The target is 8-oxo-dGTP diphosphatase from Nocardia.

Target sequence: MAREGTQILMINAHDEVLMYLRDDFPHIPYPNMWAIPGGMLEAGETPHDCVIREIKEEMDIALDPNRVVHAMTHERDFGIEHSYATRIELDIEAITLTEGQRLKWFTRDEAAATRLAYADNQVIEEFFEESRHLAELGEA

Starting nanobody, numbered sequentially rather than by an antibody scheme: EVQLVESGGGLVQPGRSLTLSCAASGFTVSIYWMGWYRQAPGKQRELVAAIQDGLTNYADSVKGRFTISRDNAKNSIYLQMNSLRPEDTALYYCAAIDEFERLQYWGQGTQVTVSS

Modelled complex:
């Protein structure tokens, strides 16, 4: 049975993407690697509702649902992955994560030079390759 | 019931090769984070190599020498270990991890000893 997950490219006014550093435990996937924030759908949840709930739970940030835009959906071996995006400004030093070590803004070039968790290198590059993705987000 | 059974360990001389196998039952390897871990006496268990969704990861100490692979038809993963060194001596475990359901499955381990 295919499972469904979501993640979100939170993009600031400088077109940098918010990444979180996964905990450095040997018993978790992709330990100590940078990843796009997200999580798995709960029963009866839409992907849009899921991604908003996950960011609230992980970072205590209430995303504006009207500014959270679907970007891509991928079929992965482990399930379906829905990638969303939103334009947002955050004081990441003020955020307390419930999981992970810390947050960092990555430029497109920084992300391309870093081996990211999951298929996140592909997701970020695909997002920026199509000018429509940024256009759909509007301005901060 | 999920089971992971490792095989292929043994005593080898430095510079030689070994192939470890991990046969899985009760789940499909392609949907999990599948990894080889090792634990030497007095050390913490460390990730050696992993595979999920066609993507592989390696510890720096084994990069270029070890190769993880997956055979979906046999529901198995493998670790090809080339140019073995004494510091590769450890008990090697196969693991399947489902982070989202918070499930972990571990094999019993297979001993690899590299000694002249």
């Amino acid at each position: 049975m295919a499972r469904e997950g979501t993640q979100i490219l939170m993009i600031n006014a400088h077109d940098e993407v918010l990444m979180y550093l996964r905990d450095d435990f040997p018993h978790i996937p992709y330990p100590n690697m940078w990843a796009i924030p997200g999580g798995m759908l709960e029963a009866g949840e839409t992907p849009h509702d899921c991604v908003i709930r996950e960011i609230k739970e992980e970072m205590d940030i209430a995303l504006d649902p009207n500014r959270v835009v679907h970007a891509m959906t991928h079929e992965r071996d482990f399930g379906i992955e829905h990638s969303y995006a939103t334009r947002i400004e955050l004081d990441i030093e003020a955020i307390t994560l419930t999981e992970g070590q810390r947050l960092k803004w990555f430029t497109r070039d920084e992300a391309a030079a870093t081996r990211l968790a999951y298929a996140d290198n592909q997701v970020i590059e695909e997002f920026f390759e199509e000018s429509r993705h940024l256009a759909e987000l509007g301005e901060a | 019931e999920v089971q992971l059974v490792e095989s292929g360990g043994g005593l080898v001389q430095p510079g030689r090769s070994l192939t470890l196998s991990c046969a899985a039952s009760g789940f499909t390897v392609s949907i999990y984070w599948m990894g080889w871990y090792r634990q030497a006496p007095g050390k913490q268990r460390e990730l050696v190599a992993a595979i999920q969704d066609g993507l592989t990861n390696y510890a720096d100490s084994v990069k270029g020498r070890f190769t993880i692979s997956r055979d979906n038809a046999k529901n198995s993963i493998y670790l090809q270990m080339n140019s073995l060194r004494p510091e590769d001596t450890a008990l090697y475990y196969c693991a399947a991890i489902d982070e989202f359901e918070r499930l972990q499955y571990w094999g019993q381990g297979t001993q690899v000893t590299v000694s002249s």

All structures and effects on binding are computed predictions, not measurements.

## Position 31

The first mutant puts methionine in place of the binder's Ile31, a CDR1 residue resting against target Phe78. It is likely a far poorer binder than the starting design, which remains the incumbent, or best so far. No reliable placement emerges, so contacts cannot explain the loss, though flexible methionine may fit less snugly than branched isoleucine.

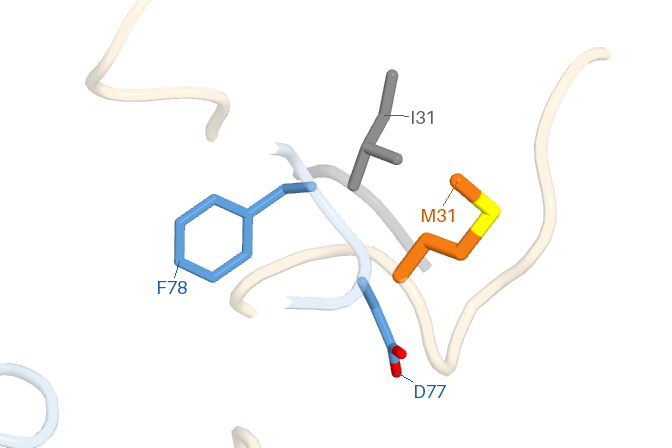
Methionine in place of Ile31 near target Asp77 and Phe78, with the old side chain gray, the new orange and target residues blue. Throughout, dashed lines are the polar contacts of just the one model drawn; a bond that most other predictions lack is treated as absent in the text.

## Positions 56 and 101

Arginine goes in place of binder Thr56, whose backbone hydrogen-bonds to target Arg115, and aspartate in place of binder Glu101, which grazes target Arg3. With both present, the hold is predicted to loosen greatly. The arrangement becomes uncertain. Repulsion between arginines is plausible, but neither swap is tested alone.

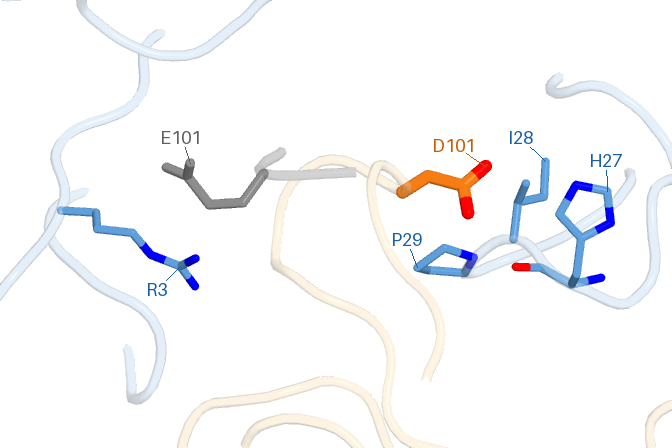
Aspartate in place of Glu101, overlaid on the earlier pose near target Arg3 and His27.

## Positions 30 and 33

Threonine goes in place of binder Ser30, which brushes target Asp77, and tyrosine in place of binder Trp33, which lies against target Pro29, Tyr30 and Pro31. This sequence is predicted to bind more tightly and becomes the incumbent.

Thr30 settles against target Asp77, while Tyr33 keeps target Pro29 and Tyr30. Binder Asp53 gains a salt bridge to target Arg76, and binder Gln104 a hydrogen bond to the backbone of target His27. Binder Tyr37, Leu47 and Ile97 lose contacts with target Pro26, Pro31 and His27, respectively. The added methyl and smaller ring may reseat the binder, but their effects cannot be separated.

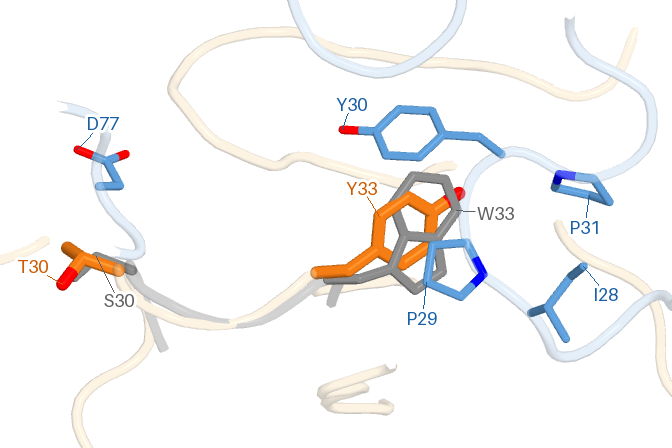
Threonine in place of Ser30 and tyrosine in place of Trp33, with target Pro29, Tyr30, Pro31 and Asp77.

## Position 99

Aspartate goes in place of Glu99 in the binder's CDR3, which forms a salt bridge with target Arg22, hydrogen-bonds to target Tyr118 and touches target Pro29. Predicted recognition is far poorer, with no dependable pose. Since the charge is unchanged, the likely problem is reach: aspartate is one methylene shorter.

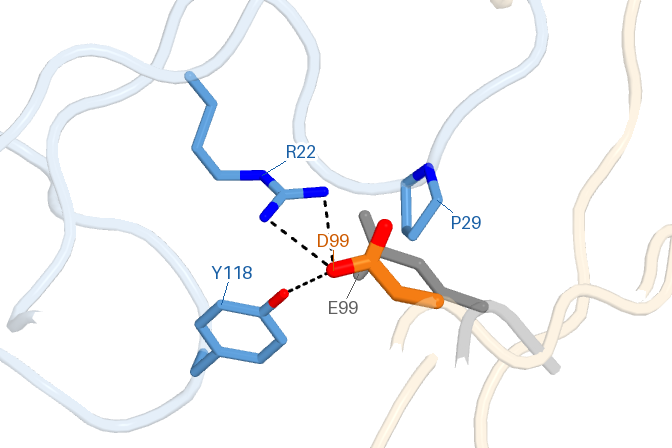
Aspartate in place of Glu99, with target Arg22, Pro29 and Tyr118.

## Serine at 53

Serine goes in place of Asp53 in the binder's CDR2. The aspartate pairs with target Arg76 and hydrogen-bonds to the backbone of target Asp77, despite their like charges. If this swap is made, the binder is expected to bind far worse. Its placement is unresolved, plausibly because short, neutral serine cannot keep the salt bridge.

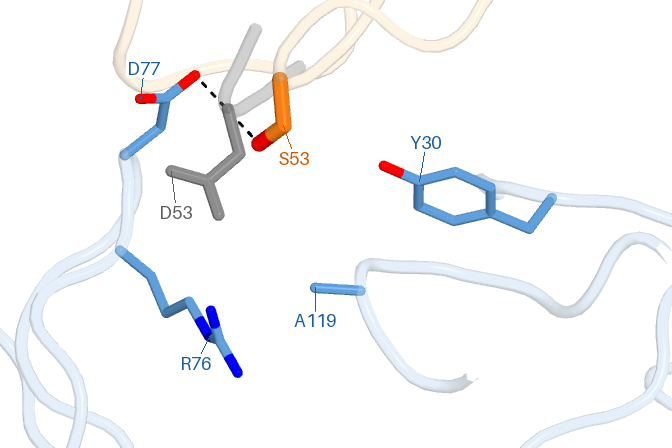
Serine in place of Asp53, beside target Arg76 and Asp77.

## Positions 33 and 55

Valine goes in place of binder Tyr33, which meets target Pro29 and Tyr30, and isoleucine in place of binder Leu55, which meets target Ala119. Against the incumbent, predicted binding is much weaker. No trustworthy contacts emerge. Losing the ring or moving leucine's branch toward the backbone could each spoil the fit.

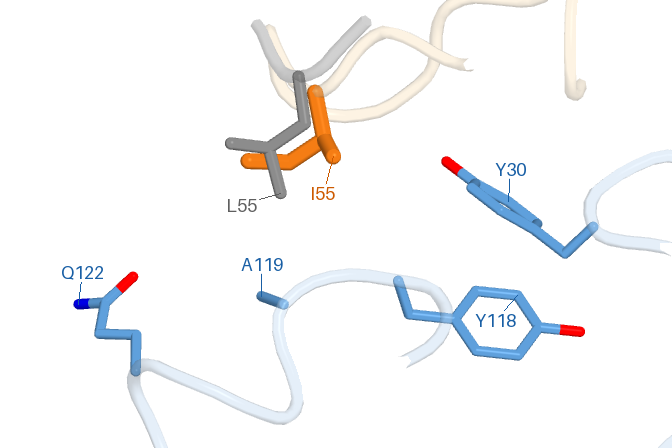
Isoleucine in place of Leu55, near target Tyr118, Ala119 and Gln122.

## Positions 53 and 97

This mutant has asparagine in place of binder Asp53, the partner of target Arg76, and valine in place of binder Ile97, which touches target Pro29. It is likely a far poorer binder than the incumbent and cannot be placed reliably. Asparagine keeps the shape without the charge, and valine trims a nonpolar contact; either could matter.

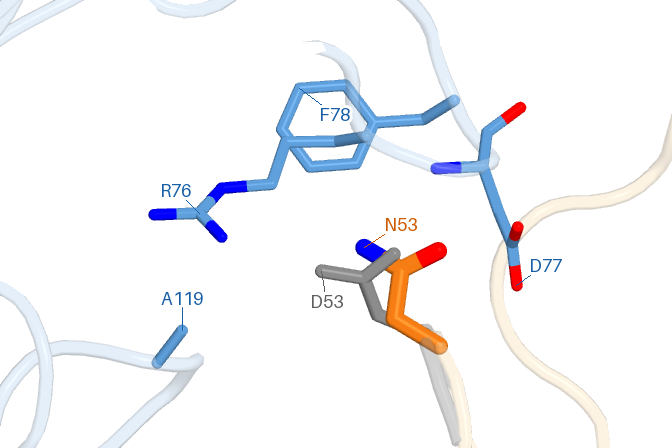
Asparagine in place of Asp53, overlaid on the earlier pose near target Arg76 and Asp77.

## Position 52

Methionine goes in place of binder Gln52, which hydrogen-bonds to target Tyr30. With this swap, the predicted hold loosens. Methionine lies against target Tyr30 and Phe78, but that nonpolar contact apparently does not repay the lost hydrogen bond.

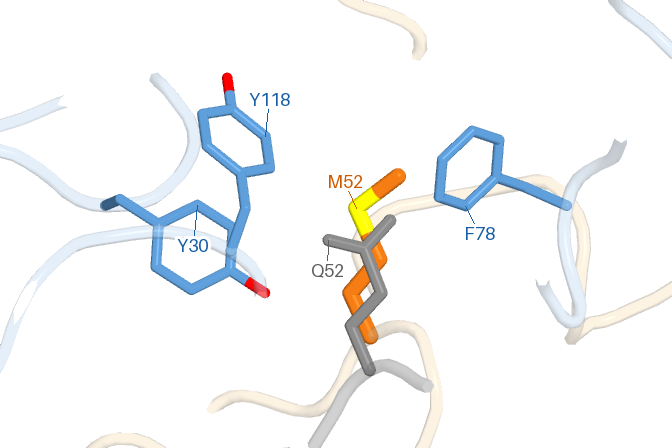
Methionine in place of Gln52, with target Tyr30, Phe78 and Tyr118.

## Position 30

Arginine goes in place of binder Thr30, which sits against target Asp77. The resulting sequence is predicted to bind far more loosely, and its pose is uncertain. An opposite charge looks attractive here, but arginine may be too bulky to exploit it.

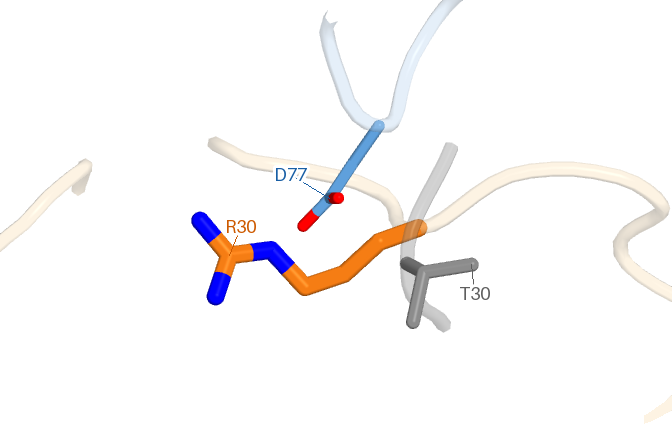
Arginine in place of Thr30, beside target Asp77.

## Tyrosine at 53

Tyrosine goes in place of binder Asp53, which engages target Arg76 and the backbone of target Asp77. In this mutant, computed recognition is far poorer, without a settled arrangement. Serine, asparagine and tyrosine differ in size but are all neutral, suggesting that the charge matters.

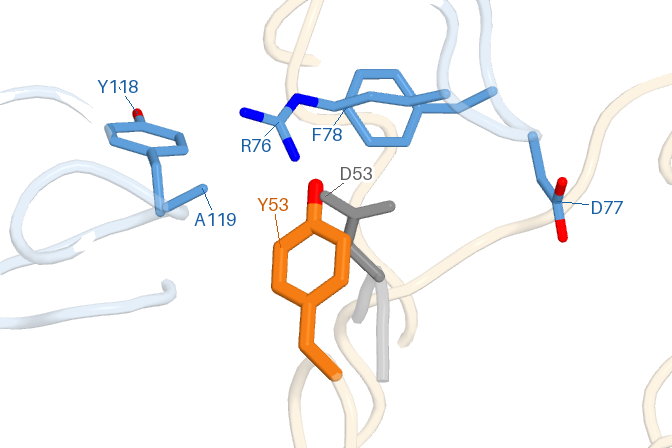
Tyrosine in place of Asp53, with target Arg76, Asp77 and Phe78.

## Positions 52 and 57

Glutamate goes in place of binder Gln52, the hydrogen-bond partner of target Tyr30, and histidine in place of binder Asn57, which contacts target Met33. If both swaps are made, binding is expected to be far worse. There is no reliable pose to interpret. A charge beside the target's aromatic rings might be costly, but this pair cannot establish that.

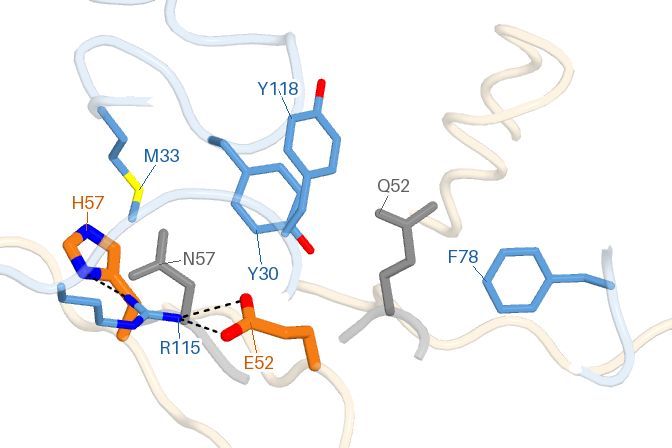
Glutamate in place of Gln52 and histidine in place of Asn57, with target Tyr30, Met33 and Phe78.

## Position 33

Valine goes in place of binder Tyr33, the ring against target Pro29 and Tyr30, this time alone. Compared with the incumbent, modelled binding is much weaker and the placement doubtful. This patch probably needs a broad aromatic face. Valine could therefore account for the earlier paired loss, leaving the effect of binder Ile55 unknown.

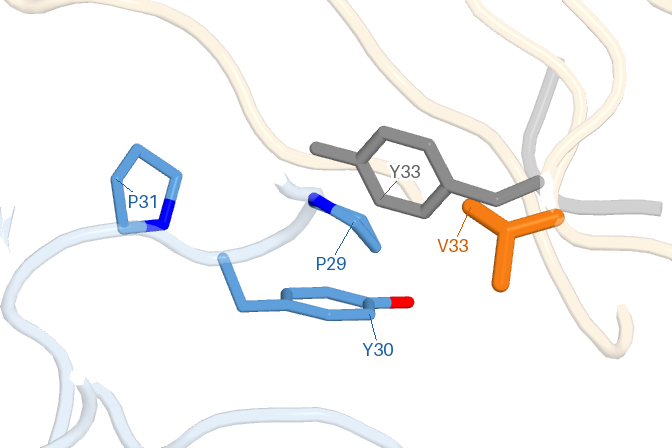
Valine in place of Tyr33, with target Pro29, Tyr30 and Pro31.

## Positions 31 and 33

Glutamate goes in place of binder Ile31, which touches target Phe78 and hydrogen-bonds through its backbone to target Arg3. Phenylalanine goes in place of binder Tyr33, against target Pro29 and Tyr30. The mutant is likely a poorer binder than the incumbent.

Phe33 keeps the ring's contacts, whereas Glu31 finds no lasting partner. Binder Tyr37 gains a hydrogen bond to the backbone of target Ile28, and binder Leu47 meets target Pro31. Target Arg115 now touches binder Asn57 but loses its bond to binder Thr56. Lost nonpolar contact at 31 is a plausible cause, though the missing hydroxyl may contribute.

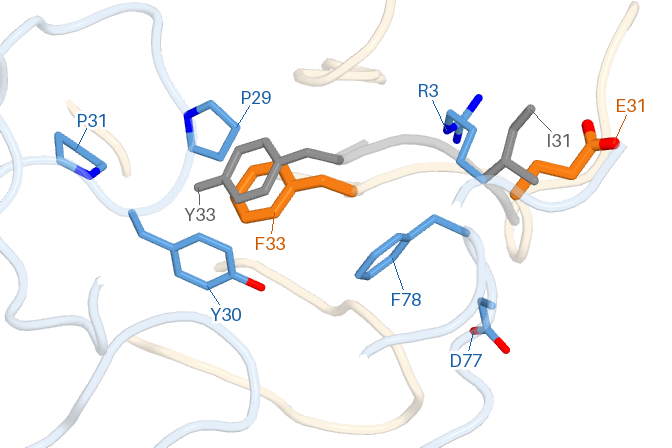
Glutamate in place of Ile31 and phenylalanine in place of Tyr33, with target Arg3, Pro29, Tyr30 and Phe78.

## Positions 56 and 98

Valine goes in place of binder Thr56, whose backbone bonds to target Arg115, and glycine in place of binder Asp98, the salt-bridge partner of target Arg3. With both present, the hold is predicted to loosen sharply, leaving no clear pose. Glycine removes a charge and may slacken CDR3, although valine could also be responsible.

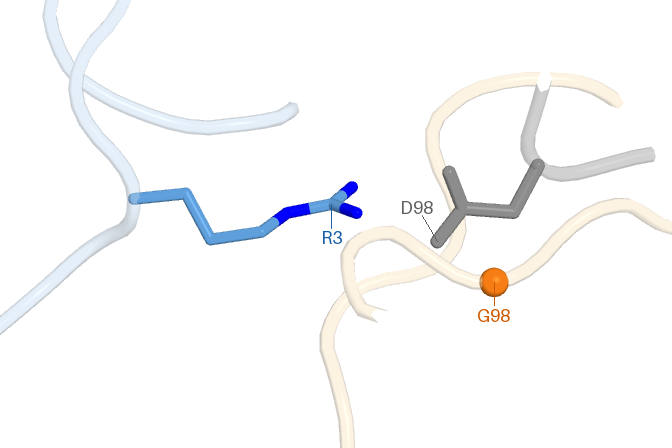
Glycine in place of Asp98, overlaid on the earlier pose beside target Arg3.

## Positions 31 and 32

Methionine goes in place of binder Ile31, which contacts target Arg3 and Phe78, and phenylalanine in place of binder Tyr32, which has no consistent target partner. This sequence is predicted to bind more tightly and becomes the incumbent.

Met31 only skims target Met1, Arg3 and Phe78, and binder Phe32 still lacks a partner, so contacts do not explain the gain. Methionine fares badly in the starting design, so its effect may depend on binder Phe32 or the inherited Thr30 and Tyr33.

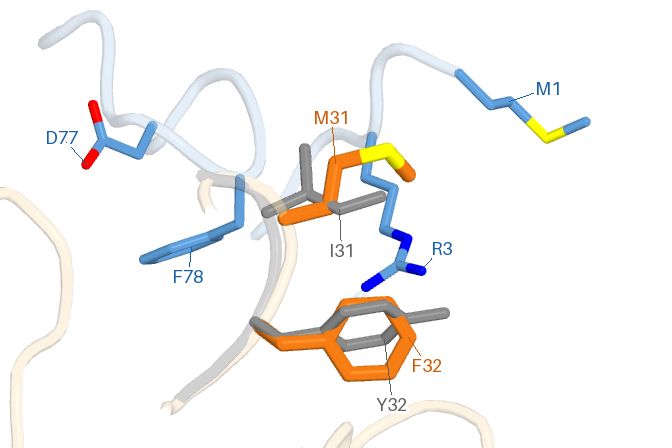
Methionine in place of Ile31 and phenylalanine in place of Tyr32, with target Met1, Arg3 and Phe78.

## Position 100

Tryptophan goes in place of binder Phe100, which leans on target Met40. Predicted recognition is far poorer. The larger ring keeps that contact and also reaches target Arg3 and Glu4, perhaps crowding these charged residues. More contact need not mean a better fit.

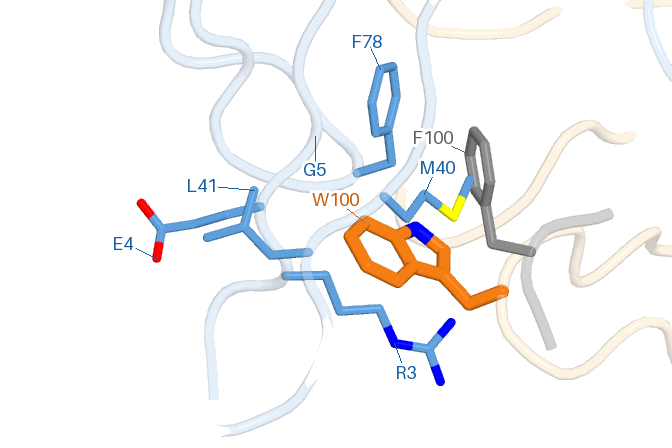
Tryptophan in place of Phe100, with target Arg3, Glu4 and Met40.

## Position 57

Histidine goes in place of binder Asn57, which now only grazes target Met33. With this swap, the binder is expected to bind better, and it becomes the incumbent. His57 rests against target Tyr30 and Met33, and binder Leu47 regains target Pro31. The ring probably fills space that asparagine leaves open. This points to binder Glu52 as the earlier pair's liability, although the backgrounds differ.

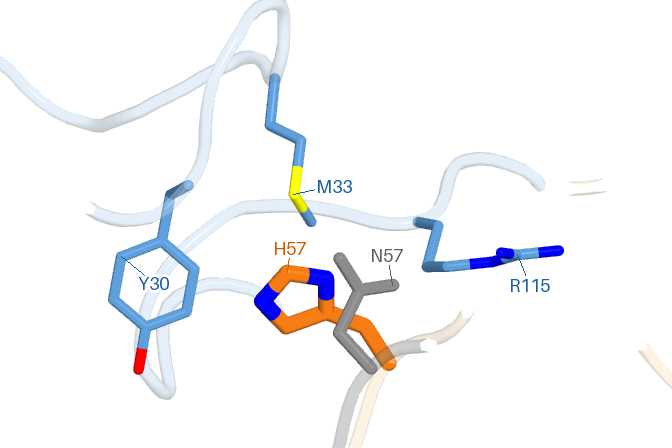
Histidine in place of Asn57, with target Tyr30, Met33 and Arg115.

## What the target favors

The best design carries Thr30, Met31, Phe32, Tyr33 and His57. It has a confidently modelled interface and is predicted to bind far better than the start.

Final sequence: EVQLVESGGGLVQPGRSLTLSCAASGFTVTMFYMGWYRQAPGKQRELVAAIQDGLTHYADSVKGRFTISRDNAKNSIYLQMNSLRPEDTALYYCAAIDEFERLQYWGQGTQVTVSS

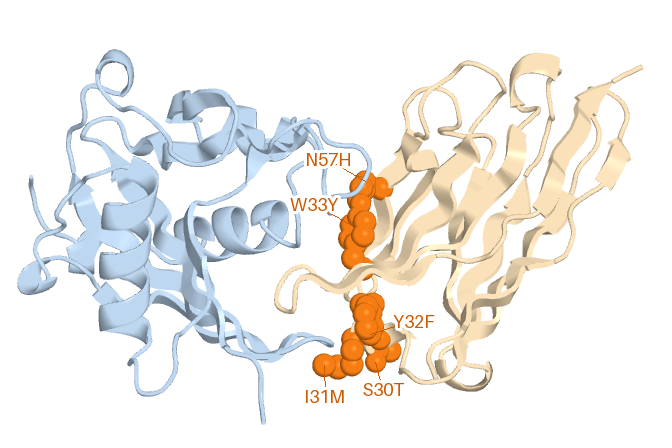
The final complex, with the target pale blue, the binder pale orange and side chains that differ from the start as orange spheres.

The predictions favor acidic binder residues facing the target's arginines: Asp53 at Arg76, Asp98 at Arg3, and Glu99, with its full reach, at Arg22. Binder Arg70, never varied, pairs with target Asp77.

Around target Pro29, Tyr30 and Met33, they favor rings and hydrogen-bonding groups: binder Tyr33, which in the final complex also bonds to the backbone of target Tyr30, along with binder Gln52 and His57. Nonpolar side chains complete the fit, with binder Met31 and Phe100 now against target Phe78, Phe100 also on target Met40, and binder Leu55 and Ile97 on target Ala119 and Pro29. Met31 is favored only in the company of binder Thr30, Phe32 and Tyr33.

In the binder, the predictions argue against neutralizing position 53, shortening 99, removing the ring at 33, giving up the amide at 52, or enlarging 30 to arginine or 100 to tryptophan.